# A helical minibinder against an AsnC/Lrp ligand-binding domain protein

The most distinctive residue of this site is a phenylalanine in a loop of the target, with one glutamate just before it and another on the strand that follows. The target is a transcription regulator AsnC/Lrp ligand binding domain-containing protein, and the binder is a helical miniprotein of 77 residues.

Target sequence: MNKVARGKRRWVGLTLVSETSSRSDCEEIFAELLRGIEWKLYDFVVEDGGLIKAIVRVGLSDWEEAIGRLNSHEFCETVTTSGKIRLVRGRLGISRPPRRS

Starting binder: SEELYRMYMKFPLEQVRVITAFSERKLGRLARLLEANRGNGPRYADLMSQYQRVDMILSVLRRVLARKEAEDRARNQ

A model of the two together, with the target as the first chain:
């Protein structure tokens, strides 16, 4: 099992479809796919029709393996990776909810 | 697969459309990966297993989609 070193991490942007759109159900899917890899779910956005956009942080040494495992799931597909979460958010089209004004 | 059909029949039409489009894209990518890995027996076998599962799911989704589109047309006439 690899530990995530301080400041050495990768943000993986992905899309997912699932029977339910719950964050906890998706975390269970990631826990199974990424068993033995340290990971954490950050962004979780459900779009119309149930398409999920999500961002998972993994260690820099684990990211290629993580990509393969995530893509092996029939309803999961990775889109992009970066060392900066803001770049991943931009590439996925995720934005913070606009403030009401 | 009849269980899967009954499950997706409970989904809203818009959700079935999204899942079907996703599965079509995924199947296309798997087809390209299979071609790229023709010389790697173990990886090819793994990709073929993934492809066959997505293909089966997609066939069910298309049946569900056709039924739900027909129901939607009838309801909106």
């Amino acid at each position: 099992m690899n530990k995530v070193a301080r400041g050495k991490r990768r943000w993986v942007g992905l899309t997912l479809v699932s029977e339910t759109s719950s964050r906890s159900d998706c975390e269970e899917i990631f826990a199974e796919l990424l068993r033995g890899i340290e990971w954490k779910l950050y962004d979780f956005v459900v779009e119309d029709g149930g398409l999920i956009k999500a961002i998972v942080r993994v260690g820099l040494s684990d990211w290629e393996e993580a990509i393969g495992r995530l893509n092996s799931h029939e309803f999961c597909e990775t889109v992009t990776t970066s060392g900066k979460i803001r770049l991943v958010r931009g590439r996925l089209g995720i934005s913070r909810p606009p403030r009401r004004s | 697969s009849e269980e899967l059909y009954r499950m997706y029949m409970k989904f809203p039409l818009e959700q079935v459309r999204v899942i079907t489009a996703f599965s079509e894209r995924k199947l296309g990518r798997l087809a390209r990966l299979l071609e790229a890995n023709r010389g790697n027996g173990p990886r090819y076998a793994d990709l073929m297993s993934q492809y066959q599962r997505v293909d089966m799911i997609l066939s069910v989704l298309r049946r569900v989609l056709a039924r739900k589109e027909a129901e939607d047309r009838a309801r909106n006439q």

All structures and binding effects here come from computation, not measurement.

At the start, the binder's second helix lays F22 across target T15, V17, F75, C76 and E77, with K26 and R29 further along. Its first helix approaches target E19, and its third meets target S72, E74 and F75. Each round makes one or more replacements in the best binder so far, called the reference, and is judged against it.

## Around target E19 and V17

Round 1 makes L4Y, K10R and I19T: a better binder by prediction. Neither L4 nor K10 has a steady partner, whereas Y4 grazes target E74 and F75, and R10 forms a salt bridge with target E19. T19 rests on target V17 as I19 does. The new charge pair is a plausible contributor, though no replacement is tested alone. All three enter the reference.

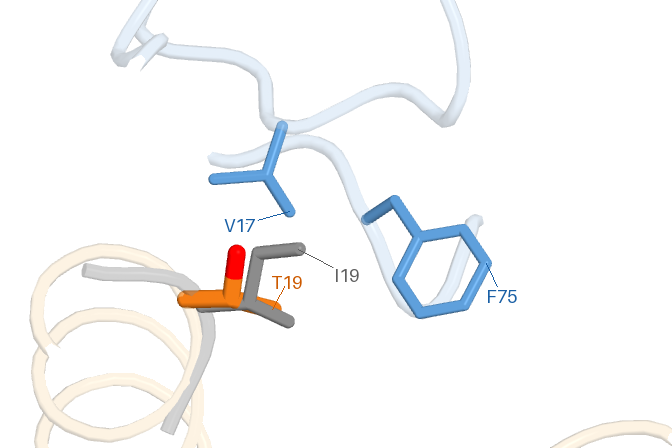
I19T near target V17 and F75, with the old side chain in gray, the new one in orange and target residues in blue. Here and below, any dashes link polar atoms that lie close in one sampled model; the text goes by what most predictions agree on, which may be fewer bonds.

## Along the target segment from N71 to T78

Round 2 tries F22L with R29L, and the computed verdict is a severely impaired binder. In the reference, F22 covers its patch of strand and loop, while R29 pairs with target E77 and hydrogen-bonds to the backbone of T78. Leucine offers neither the broad ring nor the charge. The variant cannot be placed reliably, and either loss could be responsible.

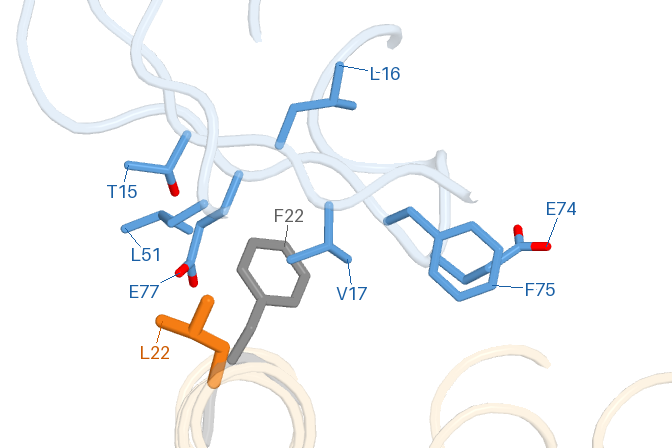
F22L laid onto the reference pose, among target T15, V17, L51, F75 and E77.

In round 3, K26N with R53Y appears to impair modelled binding greatly. K26 donates hydrogen bonds to the backbone of target N71, H73 and C76, and R53 forms a salt bridge with target E74. No dependable pose emerges for the variant. Asparagine is probably too short to reach those carbonyls, and tyrosine gives up the positive charge.

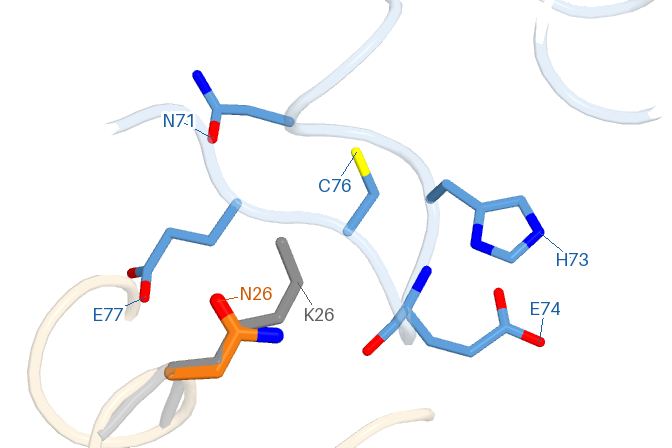
K26N superposed on the reference pose, by target N71, H73, E74 and C76.

Round 4 makes R25S: a far worse predicted binder, with no trustworthy placement. R25 only brushes target E77, so the contacts do not explain a loss this large. Its charge may matter near an acidic surface, or serine may weaken the helix.

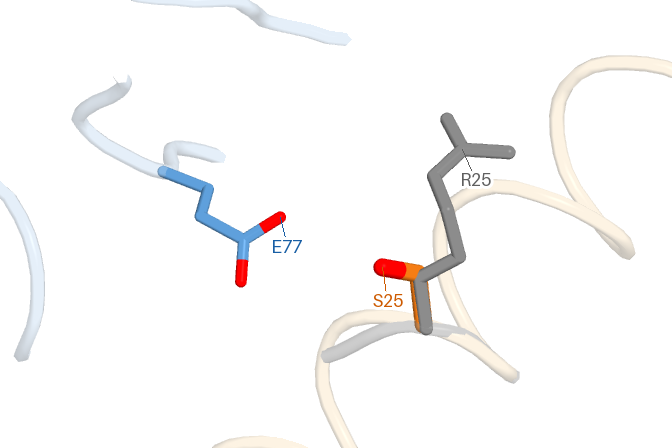
R25S overlaid on the reference pose, near target E77.

Round 5 combines Y4H, K26F and R29K, and the predicted verdict is a badly impaired binder whose position is uncertain. Y4's contact with target E74 and F75 is light, so suspicion falls more on the other two. Phenylalanine cannot supply K26's hydrogen bonds to the target backbone, and lysine may not span target E77 and T78 as R29 does.

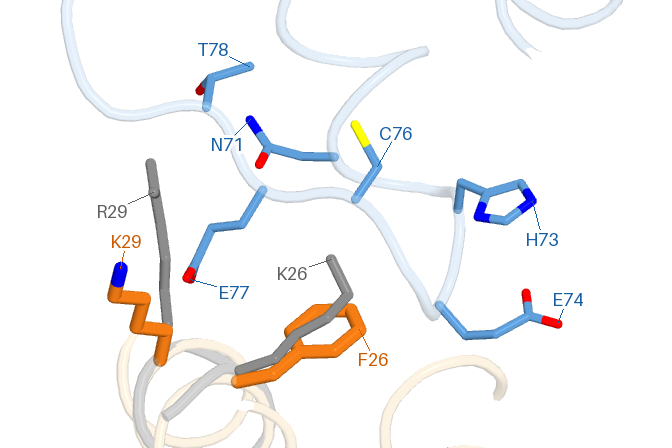
K26F and R29K laid onto the reference pose, with target N71, H73, C76, E77 and T78.

In round 6, Q50H appears to weaken computed binding sharply. Q50, on the third helix, lies against target S72, and with histidine the model finds no convincing arrangement. A rigid ring may fit this loop less well than a flexible amide.

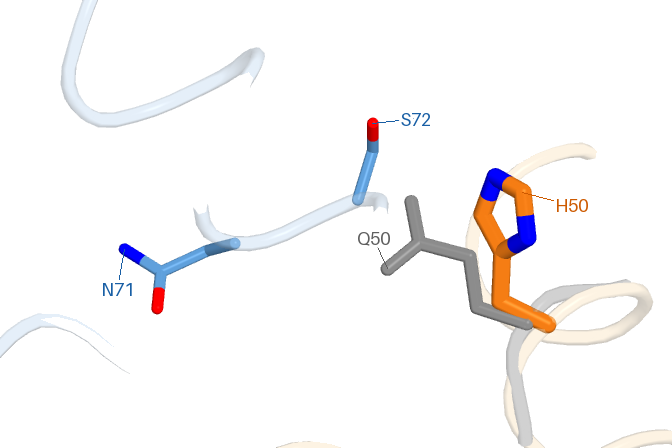
Q50H superposed on the reference pose, beside target N71 and S72.

## The binder's periphery and the edges of the site

Round 7 makes N40D and R63V: a better predicted binder. Neither position, one in a loop and one on the third helix, touches the target steadily before or after. The contacts offer no explanation, though an effect on the binder's own fold or charge is conceivable. Both replacements are carried forward.

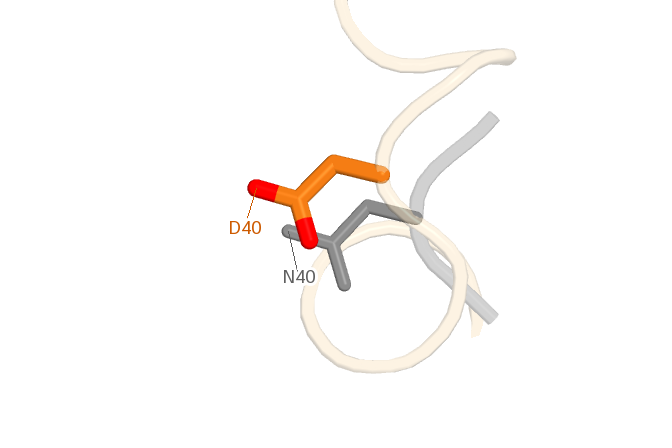
N40D, with no target residue close enough to be drawn.

For I57Q, in round 8, the computed verdict is a greatly impaired binder. I57 sits against target E74 and F75, while the variant has no settled pose. A polar amide is presumably a poor substitute for branched hydrocarbon beside the target's phenyl ring.

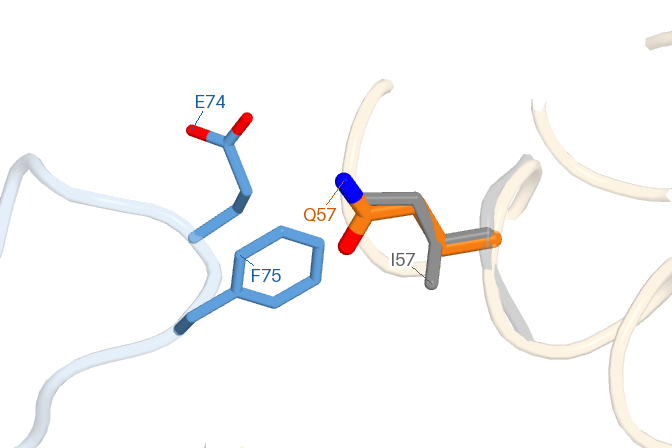
I57Q overlaid on the reference pose, against target E74 and F75.

In round 9, R29Y appears to damage predicted binding severely, leaving the pose unresolved. R29 engages the carboxylate of target E77 and the backbone of T78. Tyrosine can donate a hydrogen bond but is neutral and stiffer, which suggests that arginine's charge or reach matters here.

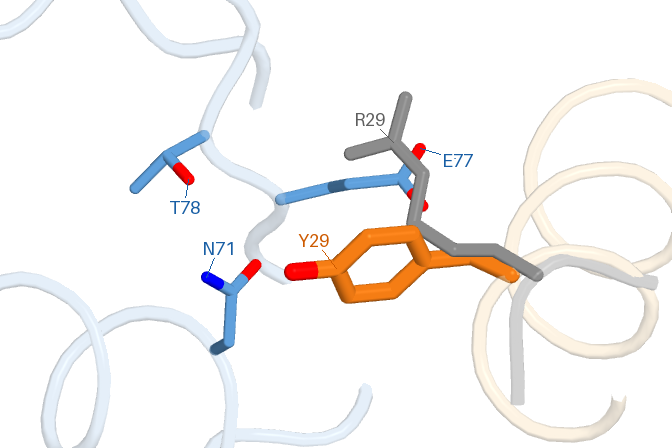
R29Y laid onto the reference pose, near target N71, E77 and T78.

## The target loops carrying G49 and F75

Round 10 makes Q15D: a far worse binder in the model. Q15 lies against target G49, but the variant docks differently, with D15 touching and hydrogen-bonding to target T80. A carboxylate may be unwelcome at the original spot, given the target's acidic D48 and E19.

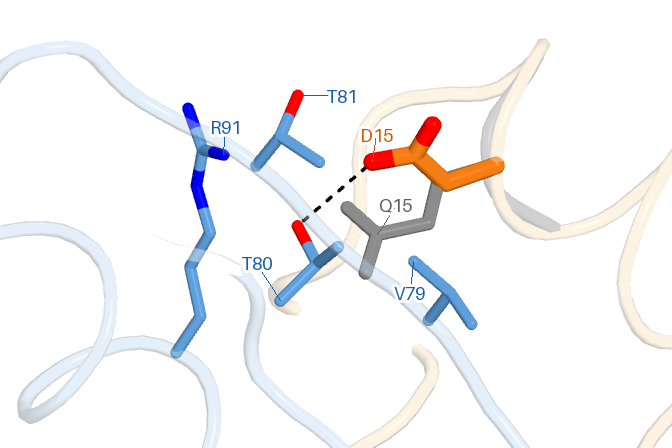
Q15D with the old binder laid onto the new pose, near target V79, T80, T81 and R91.

Round 11 tests Y8F, and the predicted verdict is an improved binder. Y8 hardly reaches target F75, whereas F8 settles against it and binder M7 now does too. Removing the hydroxyl probably lets the first helix close more snugly around the ring. Although binder R29 loses its hydrogen bond to the backbone of target T78, this variant becomes the reference.

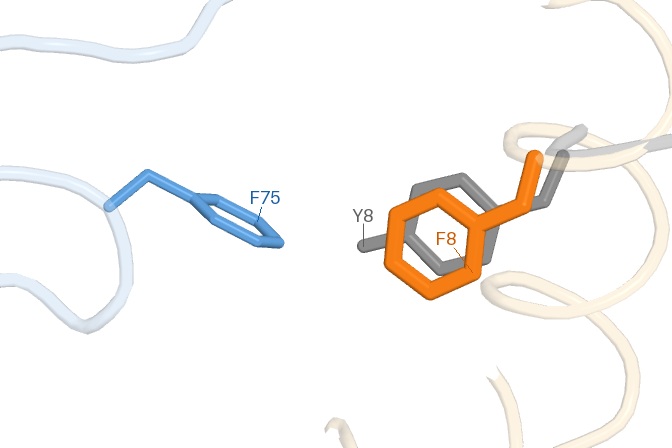
Y8F beside target F75.

In round 12, Q15D, R25K and I57Q together appear to impair modelled binding heavily. The reference has Q15 on target G49 and the backbone of S18, R25 grazing target E77, and I57 on target E74 and F75. The variant binds in another pose, with D15 at target T80 and salt-bridged to R91, Q57 hydrogen-bonded to target E77, and K25 unengaged. Q15D and I57Q are each harmful alone, so this says little about R25K.

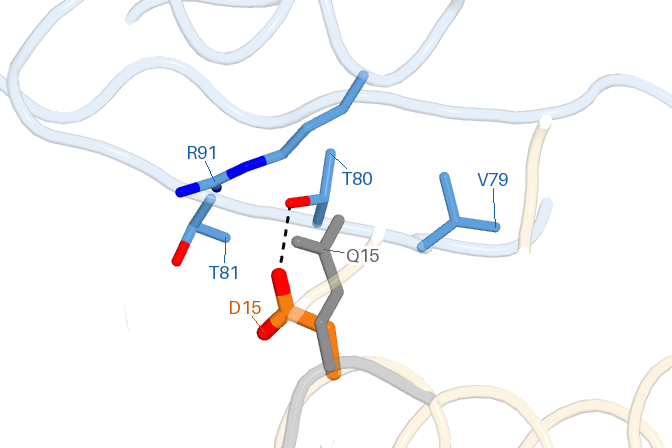
Q15D with the old binder superposed on the new pose, by target V79, T80, T81 and R91.

## The contact face of the binder's second helix

Round 13 makes K26T and V54K: a far worse predicted binder. K26 holds the target backbone, and both it and V54 lean on target E74. In the variant's altered pose, T26 has no steady partner, while K54 bonds to the backbone of target C76 and pairs with E77. A lysine supplied from the third helix seems not to stand in for K26.

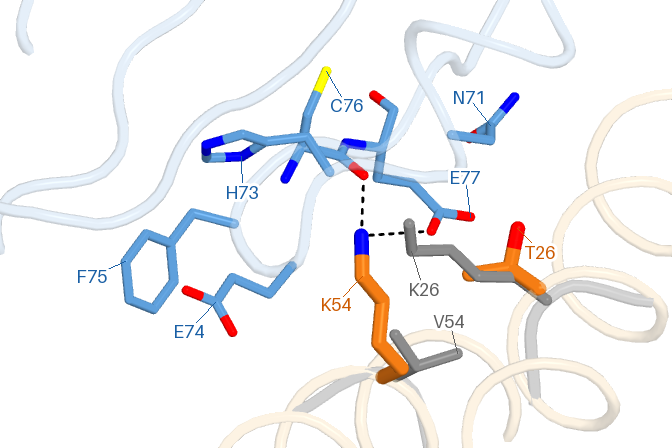
K26T and V54K with the old binder laid onto the new pose, among target N71, H73, E74, C76 and E77.

Round 14 brings E14S, F22I and Q50S, and the computed verdict is a much impaired binder. S14 skims target G49 as E14 does. I22 only grazes the surface F22 covers, and S50 lets go of target S72. Binder F11 and Q15 gain contact with target V17, and binder T19 with target F75, while binder V18 leaves target G49. The smaller side chains at 22 and 50 are the likelier causes, but cannot be separated.

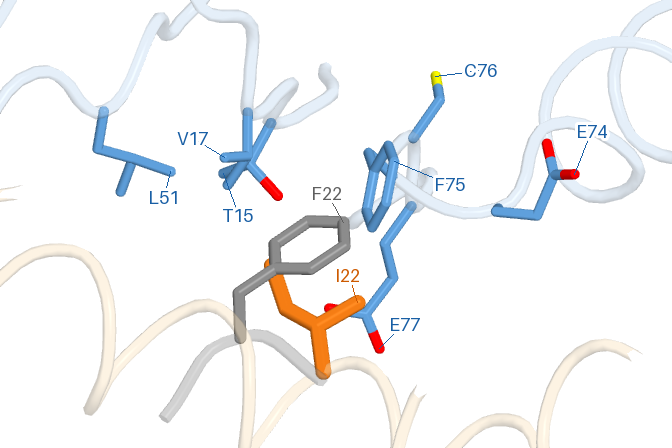
F22I among target T15, V17, E74, F75, C76 and E77.

In round 15, K26Q with R29E appears to cut predicted binding drastically, with no reliable pose. In this reference R29 hydrogen-bonds to target N71, whose backbone K26 also holds. Glutamine removes a positive charge and glutamate reverses another, which probably suits the neighborhood of target E74 and E77 poorly.

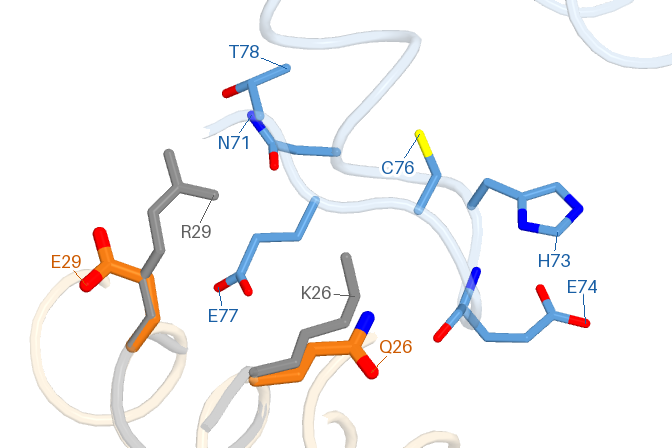
K26Q and R29E overlaid on the reference pose, with target N71, H73, E74, C76 and E77.

Round 16 makes F11L, V18L and R25L: a worse binder by prediction. L11 keeps F11's contact with target E19. V18 rests on target G49 and L51, whereas L18 meets V17, G50 and L51, and L25 loses R25's light touch on target E77. Binder Q15 leaves target G49, though binder T19 gains target F75 and binder R29 regains its salt bridge with target E77. These mixed changes single out no one cause.

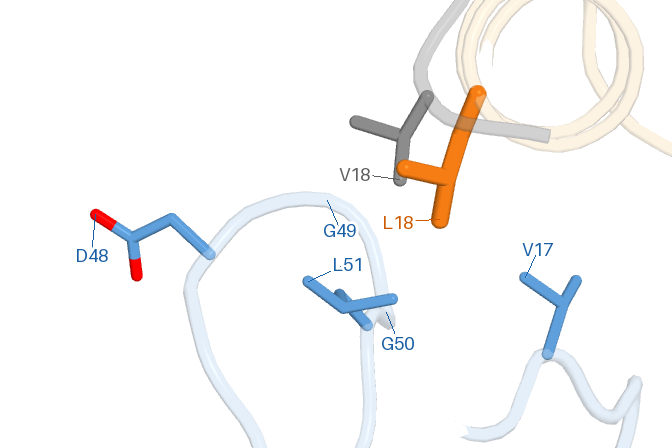
V18L near target V17, D48, G49, G50 and L51.

## The interface as a whole

The best design is the one from round 11, carrying L4Y, Y8F, K10R, I19T, N40D and R63V. It is predicted to bind far better than the start, with a confidently modelled interface.

Final binder: SEEYYRMFMRFPLEQVRVTTAFSERKLGRLARLLEANRGDGPRYADLMSQYQRVDMILSVLRVVLARKEAEDRARNQ

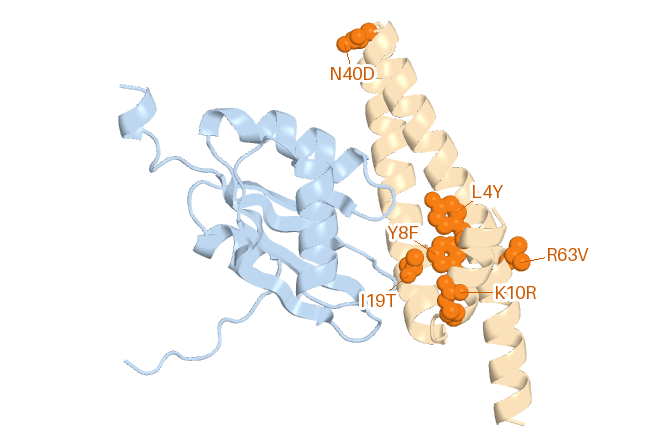
The final complex, with the target in pale blue, the binder in pale orange and side chains that differ from the start as orange spheres.

The predictions favor a hydrophobic enclosure for target F75, built from binder Y4, M7, F8, F22 and I57. Single replacements support phenylalanine over tyrosine at 8 and isoleucine over glutamine at 57. They also support keeping glutamine at binder positions 15 and 50, against the target's loops, and arginine at 25 and 29.

A broad aromatic ring at binder position 22 and a lysine at 26 that reaches the target backbone also look important, though both are changed only in combinations. In the favored model, binder R10 and R53 pair with target E19 and E74, while the compact V18, T19 and V54 fill out the contact.

The predictions argue against acidic side chains facing this already acidic site, against shortening the side chains at 22 and 26, and against adding polarity at 8 or 57, where the binder meets the target's phenylalanine.